The target was a YkgJ family cysteine cluster protein from Nitrospirota. Its site combined a helical face, bearing small hydrophobic side chains and lysines, with neighbouring strands and loops.

Target sequence: MDKYLTRLTDIYKAIDNLYYAAIKHYNFSCEGCEDNCCATKFYHHTNIEELYLSDGLKRLDKDKKKEILVRAEEVVKIHNSFPEDVRVMCPLNENGLCIMYEHRPMICRIHGVPYQMLTKNMSIEFGTGCHRFINEKLNENIQYFMFNRTVFYVEMAKAEKELRDALNLAGDYKKTTAEMVVSILKPATNK

Starting minibinder, 65 residues: MKEIEEKLKKMSEDELIELFVELSNRIMAGDDENVEENKEIAKMILRVLFAKDPDLEMFYRIMGF

Co-folded model of the target and the binder:
């Protein structure tokens, strides 16, 4: 297990380094942002991200785990009851800050700045960043900072395949953060 | 392109993945002279990877394919 946590630490460090370079290039900051991206319904696609988040969640005391599980179950209920794109705050966000910041899944680390990603036809998909970036930076004539998301998805896929092979895992993985939290905490929190 | 495909078939999965990553950066940097060739080679790499290891279907789903 430690070798997979180390592998993901390295991938996340590379992501964070590139993201830092991008925000420095644009002179961009999320400080004081009222439109919190943690309300976005992101899907995560790997068991290895869940393993990494579990490593962080396991270190919380029993009362905190219970509190977080209750929030996560409520978020799942809301997502199941409403159309796609409903915005509801992530169960790991407390007062605007992620309490599992160092254990965030990949999309939570790369969201916010403009990016490129290859499609299956090898066309380039461009993203413009989050709402704050669009409103503050899009018209400043700053040269695009190349942010190739495909590299990180490829590294993640390789790491995930290695984990799945080692653990003989099968089936598709697709979970929101709230679903990940429920999966991690529900079996461990009841007496 | 047949000659290139034969070379790719002899490469390991790790080597193919590393080459795919390199080509993705070249394609995105906009090397107009070689862009269409690099795209064709990138597609070929994925085809070869799937032939070698069909369990890489997860690879497509993670990349949004």
């Amino acid at each position: 297990m430690d070798k997979y946590l180390t592998r993901l630490t390295d991938i996340y460090k590379a992501i964070d380094n590139l993201y830092y370079a991008a925000i420095k290039h644009y002179n961009f900051s999320c400080e004081g942002c009222e439109d919190n991206c943690c309300a976005t319904k992101f899907y995560h696609h790997t068991n290895i991200e869940e393993l990494y988040l579990s490593d962080g969640l396991k270190r919380l005391d029993k009362d905190k785990k219970k509190e977080i599980l209750v929030r996560a179950e409520e978020v799942v209920k809301i997502h199941n009851s409403f159309p796609e794109d409903v915005r509801v705050m992530c169960p790991l966000n407390e007062n605007g800050l992620c309490i599992m910041y160092e254990h965030r899944p990949m999309i939570c680390r790369i969201h916010g700045v403009p990016y490129q990603m290859l499609t299956k036809n090898m066309s380039i998909e461009f993203g413009t960043g989050c709402h704050r970036f669009i409103n503050e930076k899009l018209n400043e004539n700053i040269q695009y900072f190349m942010f190739n998301r495909t590299v990180f998805y490829v590294e993640m896929a390789k790491a995930e395949k290695e984990l799945r092979d080692a653990l003989n895992l099968a089936g598709d993985y697709k979970k929101t953060t709230a679903e990940m939290v429920v999966s991690i905490l529900k079996p461990a929190t009841n007496k | 392109m047949k000659e290139i495909e034969e070379k790719l078939k002899k490469m390991s999965e790790d080597e193919l993945i590393e080459l795919f990553v390199e080509l993705s950066n070249r394609i995105m940097a906009g090397d107009d002279e070689n862009v269409e060739e690099n795209k064709e080679i990138a597609k070929m790499i994925l085809r070869v990877l799937f032939a070698k290891d069909p369990d890489l279907e997860m690879f497509y789903r993670i990349m949004g394919f």

All structures and outcomes described here were computed, and none was measured experimentally.

Initially, the binder's second helix laid Phe20 and Val21 against target Val154 and extended Met28 toward target Leu118. Binder Asp14 and Asp53 formed salt bridges with target Lys158 and Lys161, respectively. Each trial was made from, and compared with, the best design so far, called the reference, and substitutions were carried forward only where stated.

The first trial changed aspartate 14 to leucine and phenylalanine 65 to tyrosine, and predicted affinity was lower. Leucine could not preserve the salt bridge to target Lys158, while tyrosine added a hydroxyl to a ring that had rested on target Lys120. The variant could not be placed reliably, so the lost charge pair remained only a plausible cause.

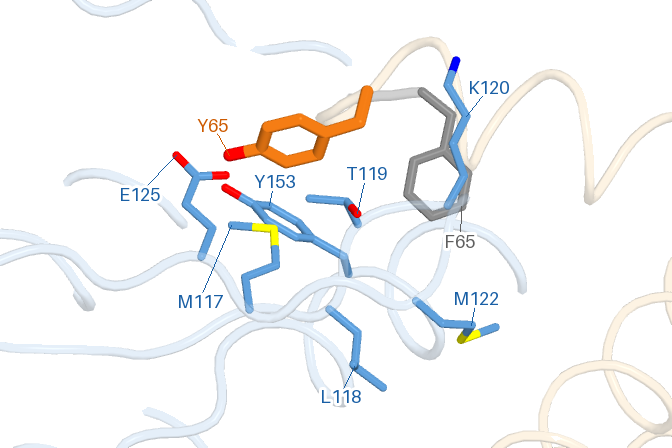
Phenylalanine 65 (gray) to tyrosine (orange), with target residues including Lys120, Met122 and Tyr153 in blue. Here and below, any dashes link polar atoms that lie close in one sampled model; the text goes by what most predictions agree on, which may be fewer bonds.

Changing isoleucine 27 to valine and aspartate 53 to leucine was expected to reduce affinity greatly. One substitution shortened a side chain lying against target Leu118, and the other removed the carboxylate paired with target Lys161. Either loss could have mattered, but no dependable pose emerged to distinguish them.

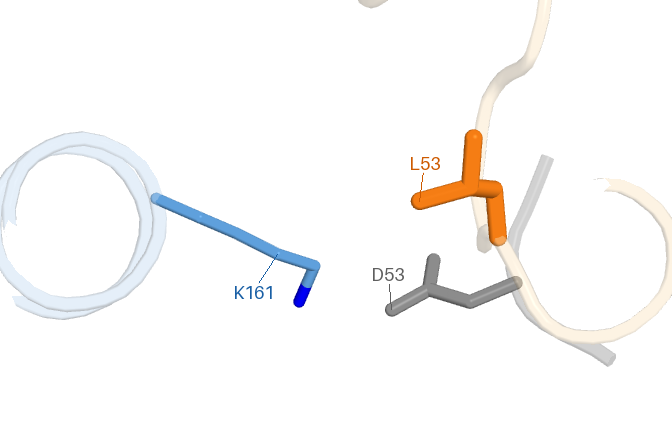
Aspartate 53 to leucine, overlaid on the reference pose beside target Lys161.

The third trial, phenylalanine 20 to isoleucine with phenylalanine 65 to threonine, was inferior by the score. Binder Phe20 had spanned target Met122, Thr150 and Val154, and binder Phe65 had covered target Lys120. Smaller, branched residues may have been unable to replace those broad rings, although the new geometry was uncertain.

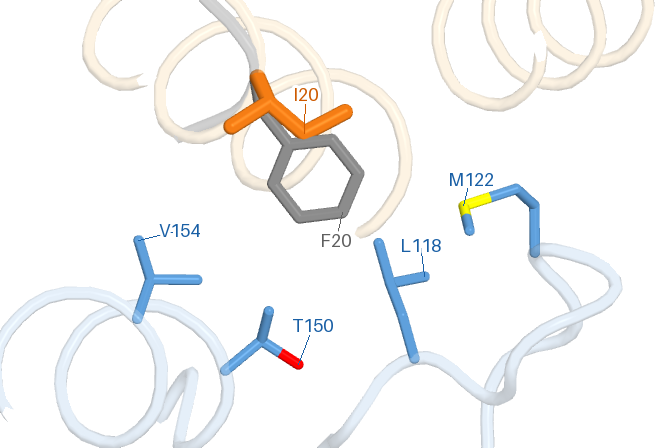
Phenylalanine 20 to isoleucine in the reference pose, among target Leu118, Met122, Thr150 and Val154.

Predicted affinity was far lower after changing methionine 28 to arginine, alanine 29 to glutamate and leucine 56 to histidine. Binder Met28 had nestled against target Gln116, Met117, Leu118 and Asn148, Ala29 had grazed target Met146, and Leu56 had leaned on target Lys161. Charged or polar groups may have suited these contacts poorly, but there was no trustworthy pose in which to check.

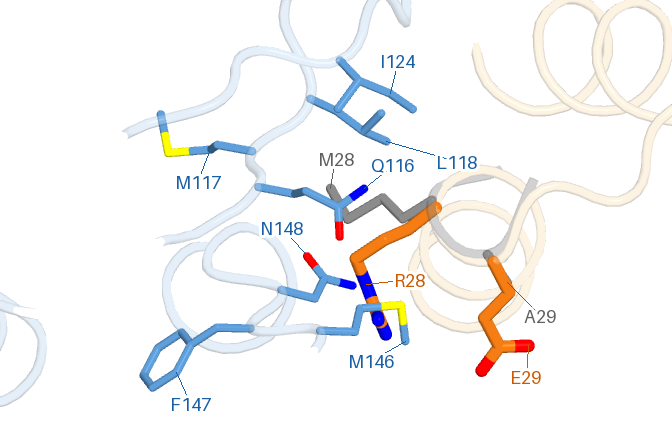
Methionine 28 to arginine and alanine 29 to glutamate, overlaid on the reference pose near target Gln116, Leu118 and Met146.

Methionine 28 to asparagine, combined with alanine 29 to methionine, left predicted affinity about the same. The shorter Asn28 only brushed target Met146 and Asn148, and Met29 found no lasting partner. The binder shifted, losing the hydrogen bonds from its Ser24 and Asn25 to target Asn148. New packing of its Phe20 and Ser24 against target Val151 may have compensated.

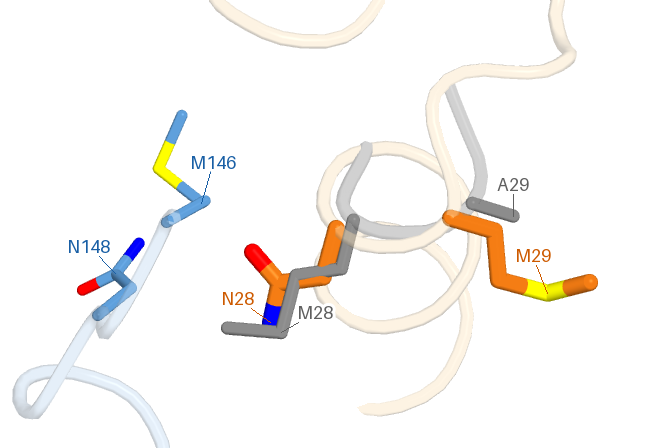
Methionine 28 to asparagine and alanine 29 to methionine near target Met146 and Asn148, with the reference overlaid on the new pose.

The sixth trial changed methionine 28 to glutamine and methionine 58 to lysine, and was comparable by the score. Gln28 retained much of the old packing and added hydrogen bonds to target Gln116, Asn148 and Thr150. Position 58, previously unengaged, formed a salt bridge with target Asp172. These gains were perhaps offset as binder Val21 left target Val151 and binder Ser24 lost its hydrogen bond.

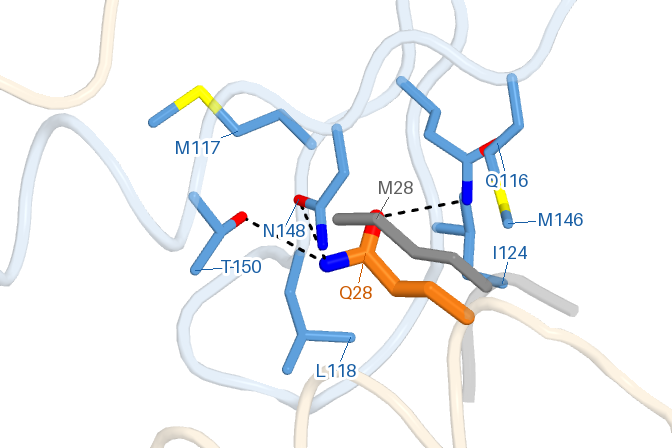
Methionine 28 to glutamine, with target Gln116, Leu118, Asn148 and Thr150.

Little change in affinity was expected from serine 24 to alanine with methionine 58 to serine. Ser24 had contacted target Leu118 and hydrogen-bonded to target Asn148, whereas alanine merely skimmed target Leu118 and Thr150. Ser58 scarcely reached target Arg164. The hydroxyl at position 24 thus appeared dispensable.

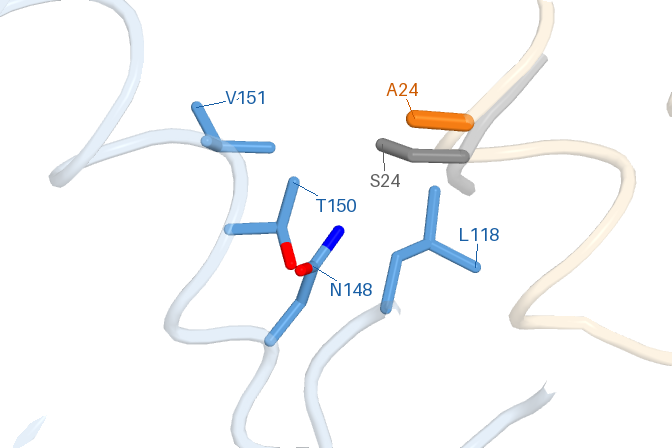
Serine 24 to alanine, with target Leu118, Asn148, Thr150 and Val151.

Serine 24 to methionine and aspartate 53 to tryptophan together gave a lower predicted affinity. The pose was unresolved, but methionine may have crowded the space beside target Leu118 that had accommodated serine or alanine. Tryptophan, like leucine before it, also lacked the charge to pair with target Lys161.

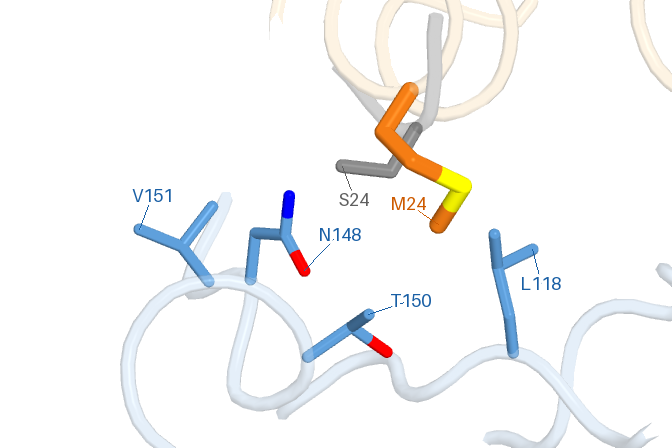
Serine 24 to methionine, overlaid on the reference pose near target Leu118, Asn148 and Thr150.

The ninth trial, methionine 28 to leucine and methionine 58 to leucine, was superior by the score and became the reference. Leu28 gave up a backbone hydrogen bond to target Gln116 but kept methionine's packing partners and added target Ile124 and Met146. Binder Ser24 also settled against target Thr150. Position 58 stayed out of steady contact, making broader hydrophobic packing the likelier explanation, though neither substitution was tested alone.

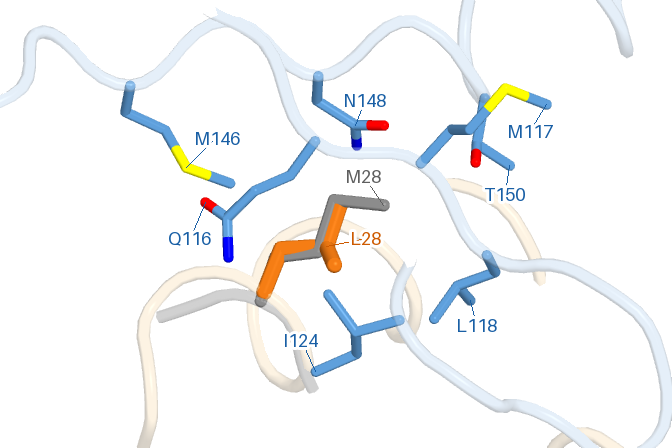
Methionine 28 to leucine, among target Gln116, Met117, Leu118, Ile124 and Met146.

Aspartate 14 to asparagine, together with tyrosine 60 to arginine, was expected to reduce affinity. The neutral amide made only glancing contact with target Lys158 in place of a salt bridge, and Arg60 lost the ring's contact with target Ala157. A new contact between binder Arg61 and target Asp172 apparently did not make up the difference.

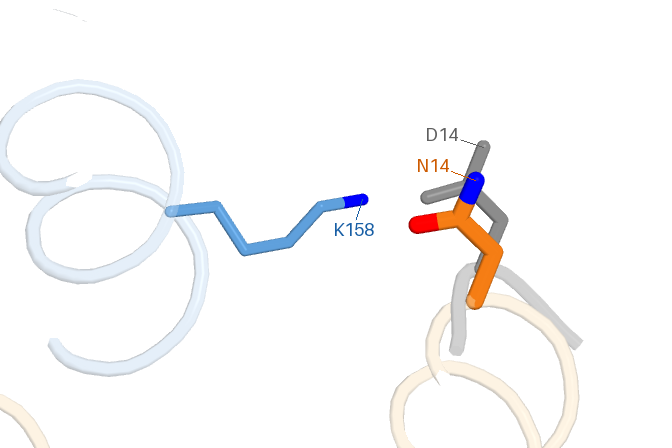
Aspartate 14 to asparagine, beside target Lys158.

The eleventh trial changed leucine 28 to glutamine, leucine 56 to isoleucine and glycine 64 to threonine. Predicted affinity was higher, and all three entered the reference. In a shifted pose, Gln28 left the patch around target Leu118 to lie against target Leu18 and hydrogen-bond to the backbone of target Met146. Position 56 moved from target Lys161 to Lys158, and Thr64 met target Met117 and Tyr153, whereas glycine had hardly reached target Lys120.

Binder Glu13 also gained a salt bridge to target Lys158, although some second-helix packing was lost and binder Asp14 approached the like charge of target Glu162. Glutamine 28 had earlier appeared in a neutral trial with different partners, so the benefit probably reflected the rearrangement as a whole.

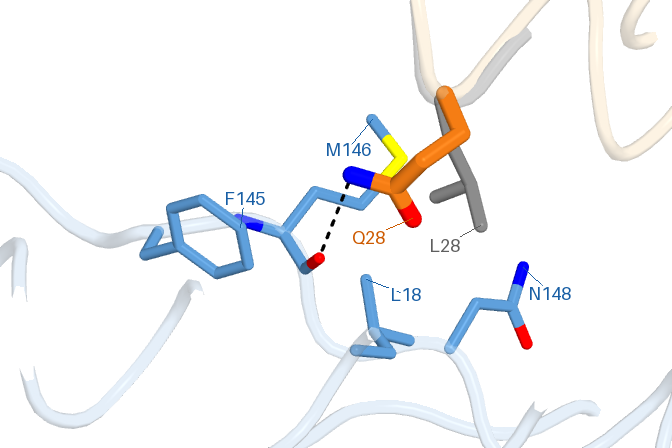
Leucine 28 to glutamine near target Leu18 and Met146, with the preceding reference overlaid on the new pose.

Isoleucine 17 to valine with arginine 61 to threonine was markedly inferior by the score. Ile17 had rested against target Lys158, but valine only grazed that residue and target Val154. Thr61 made a marginal contact with target His45, where arginine had had no regular partner. The binder adopted a different pose, and these small local changes did not explain so large an effect.

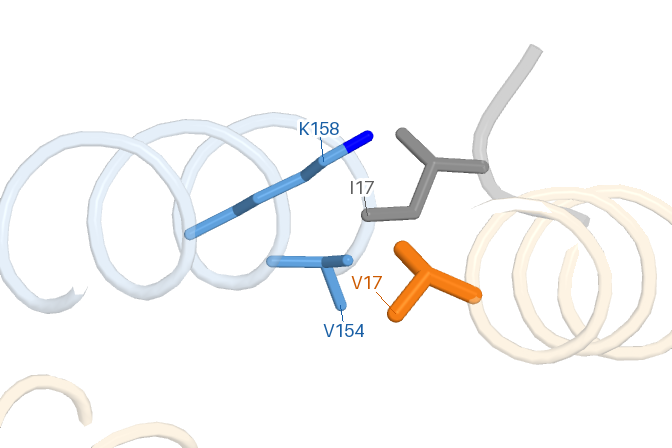
Isoleucine 17 to valine, with target Val154 and Lys158.

Changing leucine 58 to arginine and phenylalanine 59 to tyrosine was expected to enhance affinity, and this variant became the reference. Unlike leucine, Arg58 formed a salt bridge with target Asp172. Tyr59 kept the ring's contacts with target Ala157, Glu160, Lys161 and Arg164, a largely charged setting compatible with a hydroxyl. The bridge may have helped, but lysine had made the same pairing earlier without net gain, so the shifted pose or the tyrosine could also have mattered.

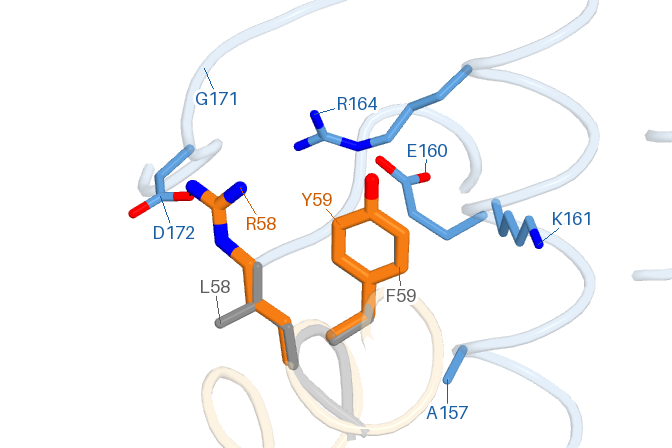
Leucine 58 to arginine and phenylalanine 59 to tyrosine, with target Glu160, Lys161, Arg164 and Asp172.

Predicted affinity was essentially unchanged by isoleucine 17 to valine and valine 21 to serine. Val17 maintained contact with target Lys158, while position 21 traded packing against target Val151 and Glu155 for a hydrogen bond to that glutamate. This part of the interface seemed to accept either kind of interaction.

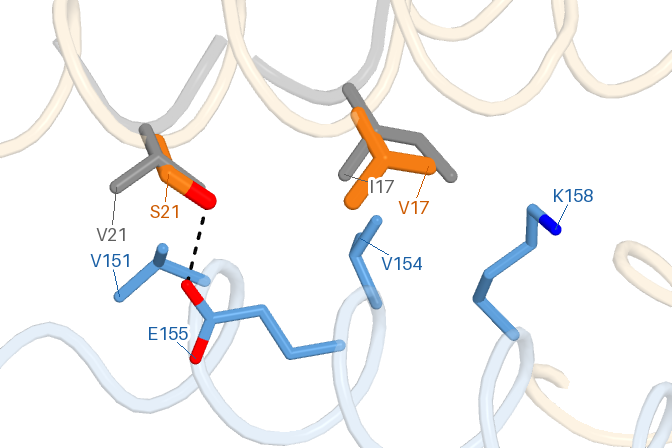
Isoleucine 17 to valine and valine 21 to serine, with target Val151, Val154, Glu155 and Lys158.

The fifteenth trial combined isoleucine 17 to valine, phenylalanine 50 to leucine and isoleucine 62 to alanine, and was about equal by the score. Val17 touched target Val154 as well as Lys158, Leu50 largely lost the ring's contact with target Met122, and Ala62 stayed against target His45, adding a backbone hydrogen bond. With valine 17 now tolerated twice, the twelfth trial's outcome more plausibly arose from threonine 61, alone or in combination with it.

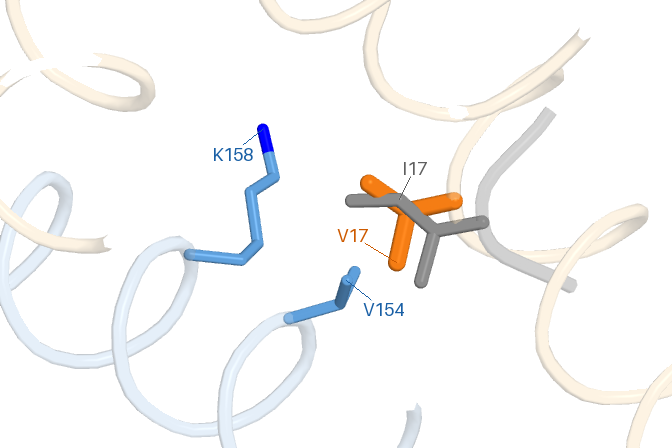
Isoleucine 17 to valine, beside target Val154 and Lys158.

The best design overall came from the thirteenth trial and was far superior to the start by the score. It carried Gln28, Ile56, Arg58, Tyr59 and Thr64, and its interface was predicted with confidence.

Final sequence: MKEIEEKLKKMSEDELIELFVELSNRIQAGDDENVEENKEIAKMILRVLFAKDPDIERYYRIMTF

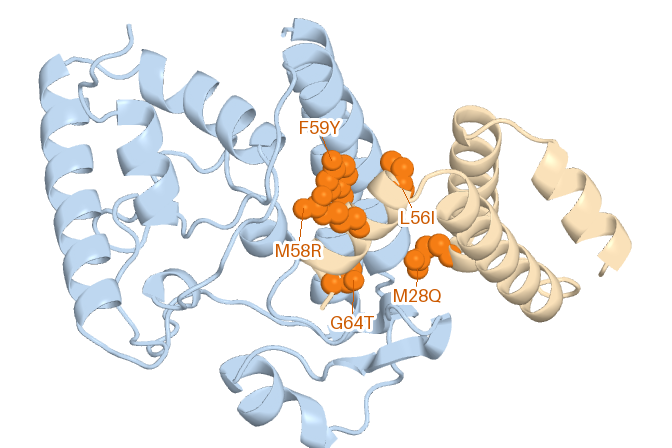
The final complex, with the target pale blue, the binder pale orange and side chains differing from the start as orange spheres.

The predictions favored hydrophobic and aromatic coverage of the target helix from Thr150 to Arg164, supplied by binder Phe20, Ile56, Tyr59, Tyr60 and Met63, with Thr64 reaching target Met117 and Tyr153. Around this core they favored complementary charges: binder Glu13 and Asp14 for target Lys158, binder Asp53 for target Lys161, and binder Arg58 for target Asp172. The side chain suited to position 28 appeared to depend on the pose, with leucine fitting the patch around target Leu118 and glutamine reaching the backbone of target Met146. Smaller residues were tolerated, in some combinations, at binder positions 17, 21, 24, 50 and 62.

The changes to avoid, all inferred from combined substitutions, were removing the binder's acids at 14 or 53, replacing its rings at 20 or 60, exchanging its Arg61 or Phe65, adding bulk at 24, and introducing charges at 28 and 29 alongside a polar residue at 56.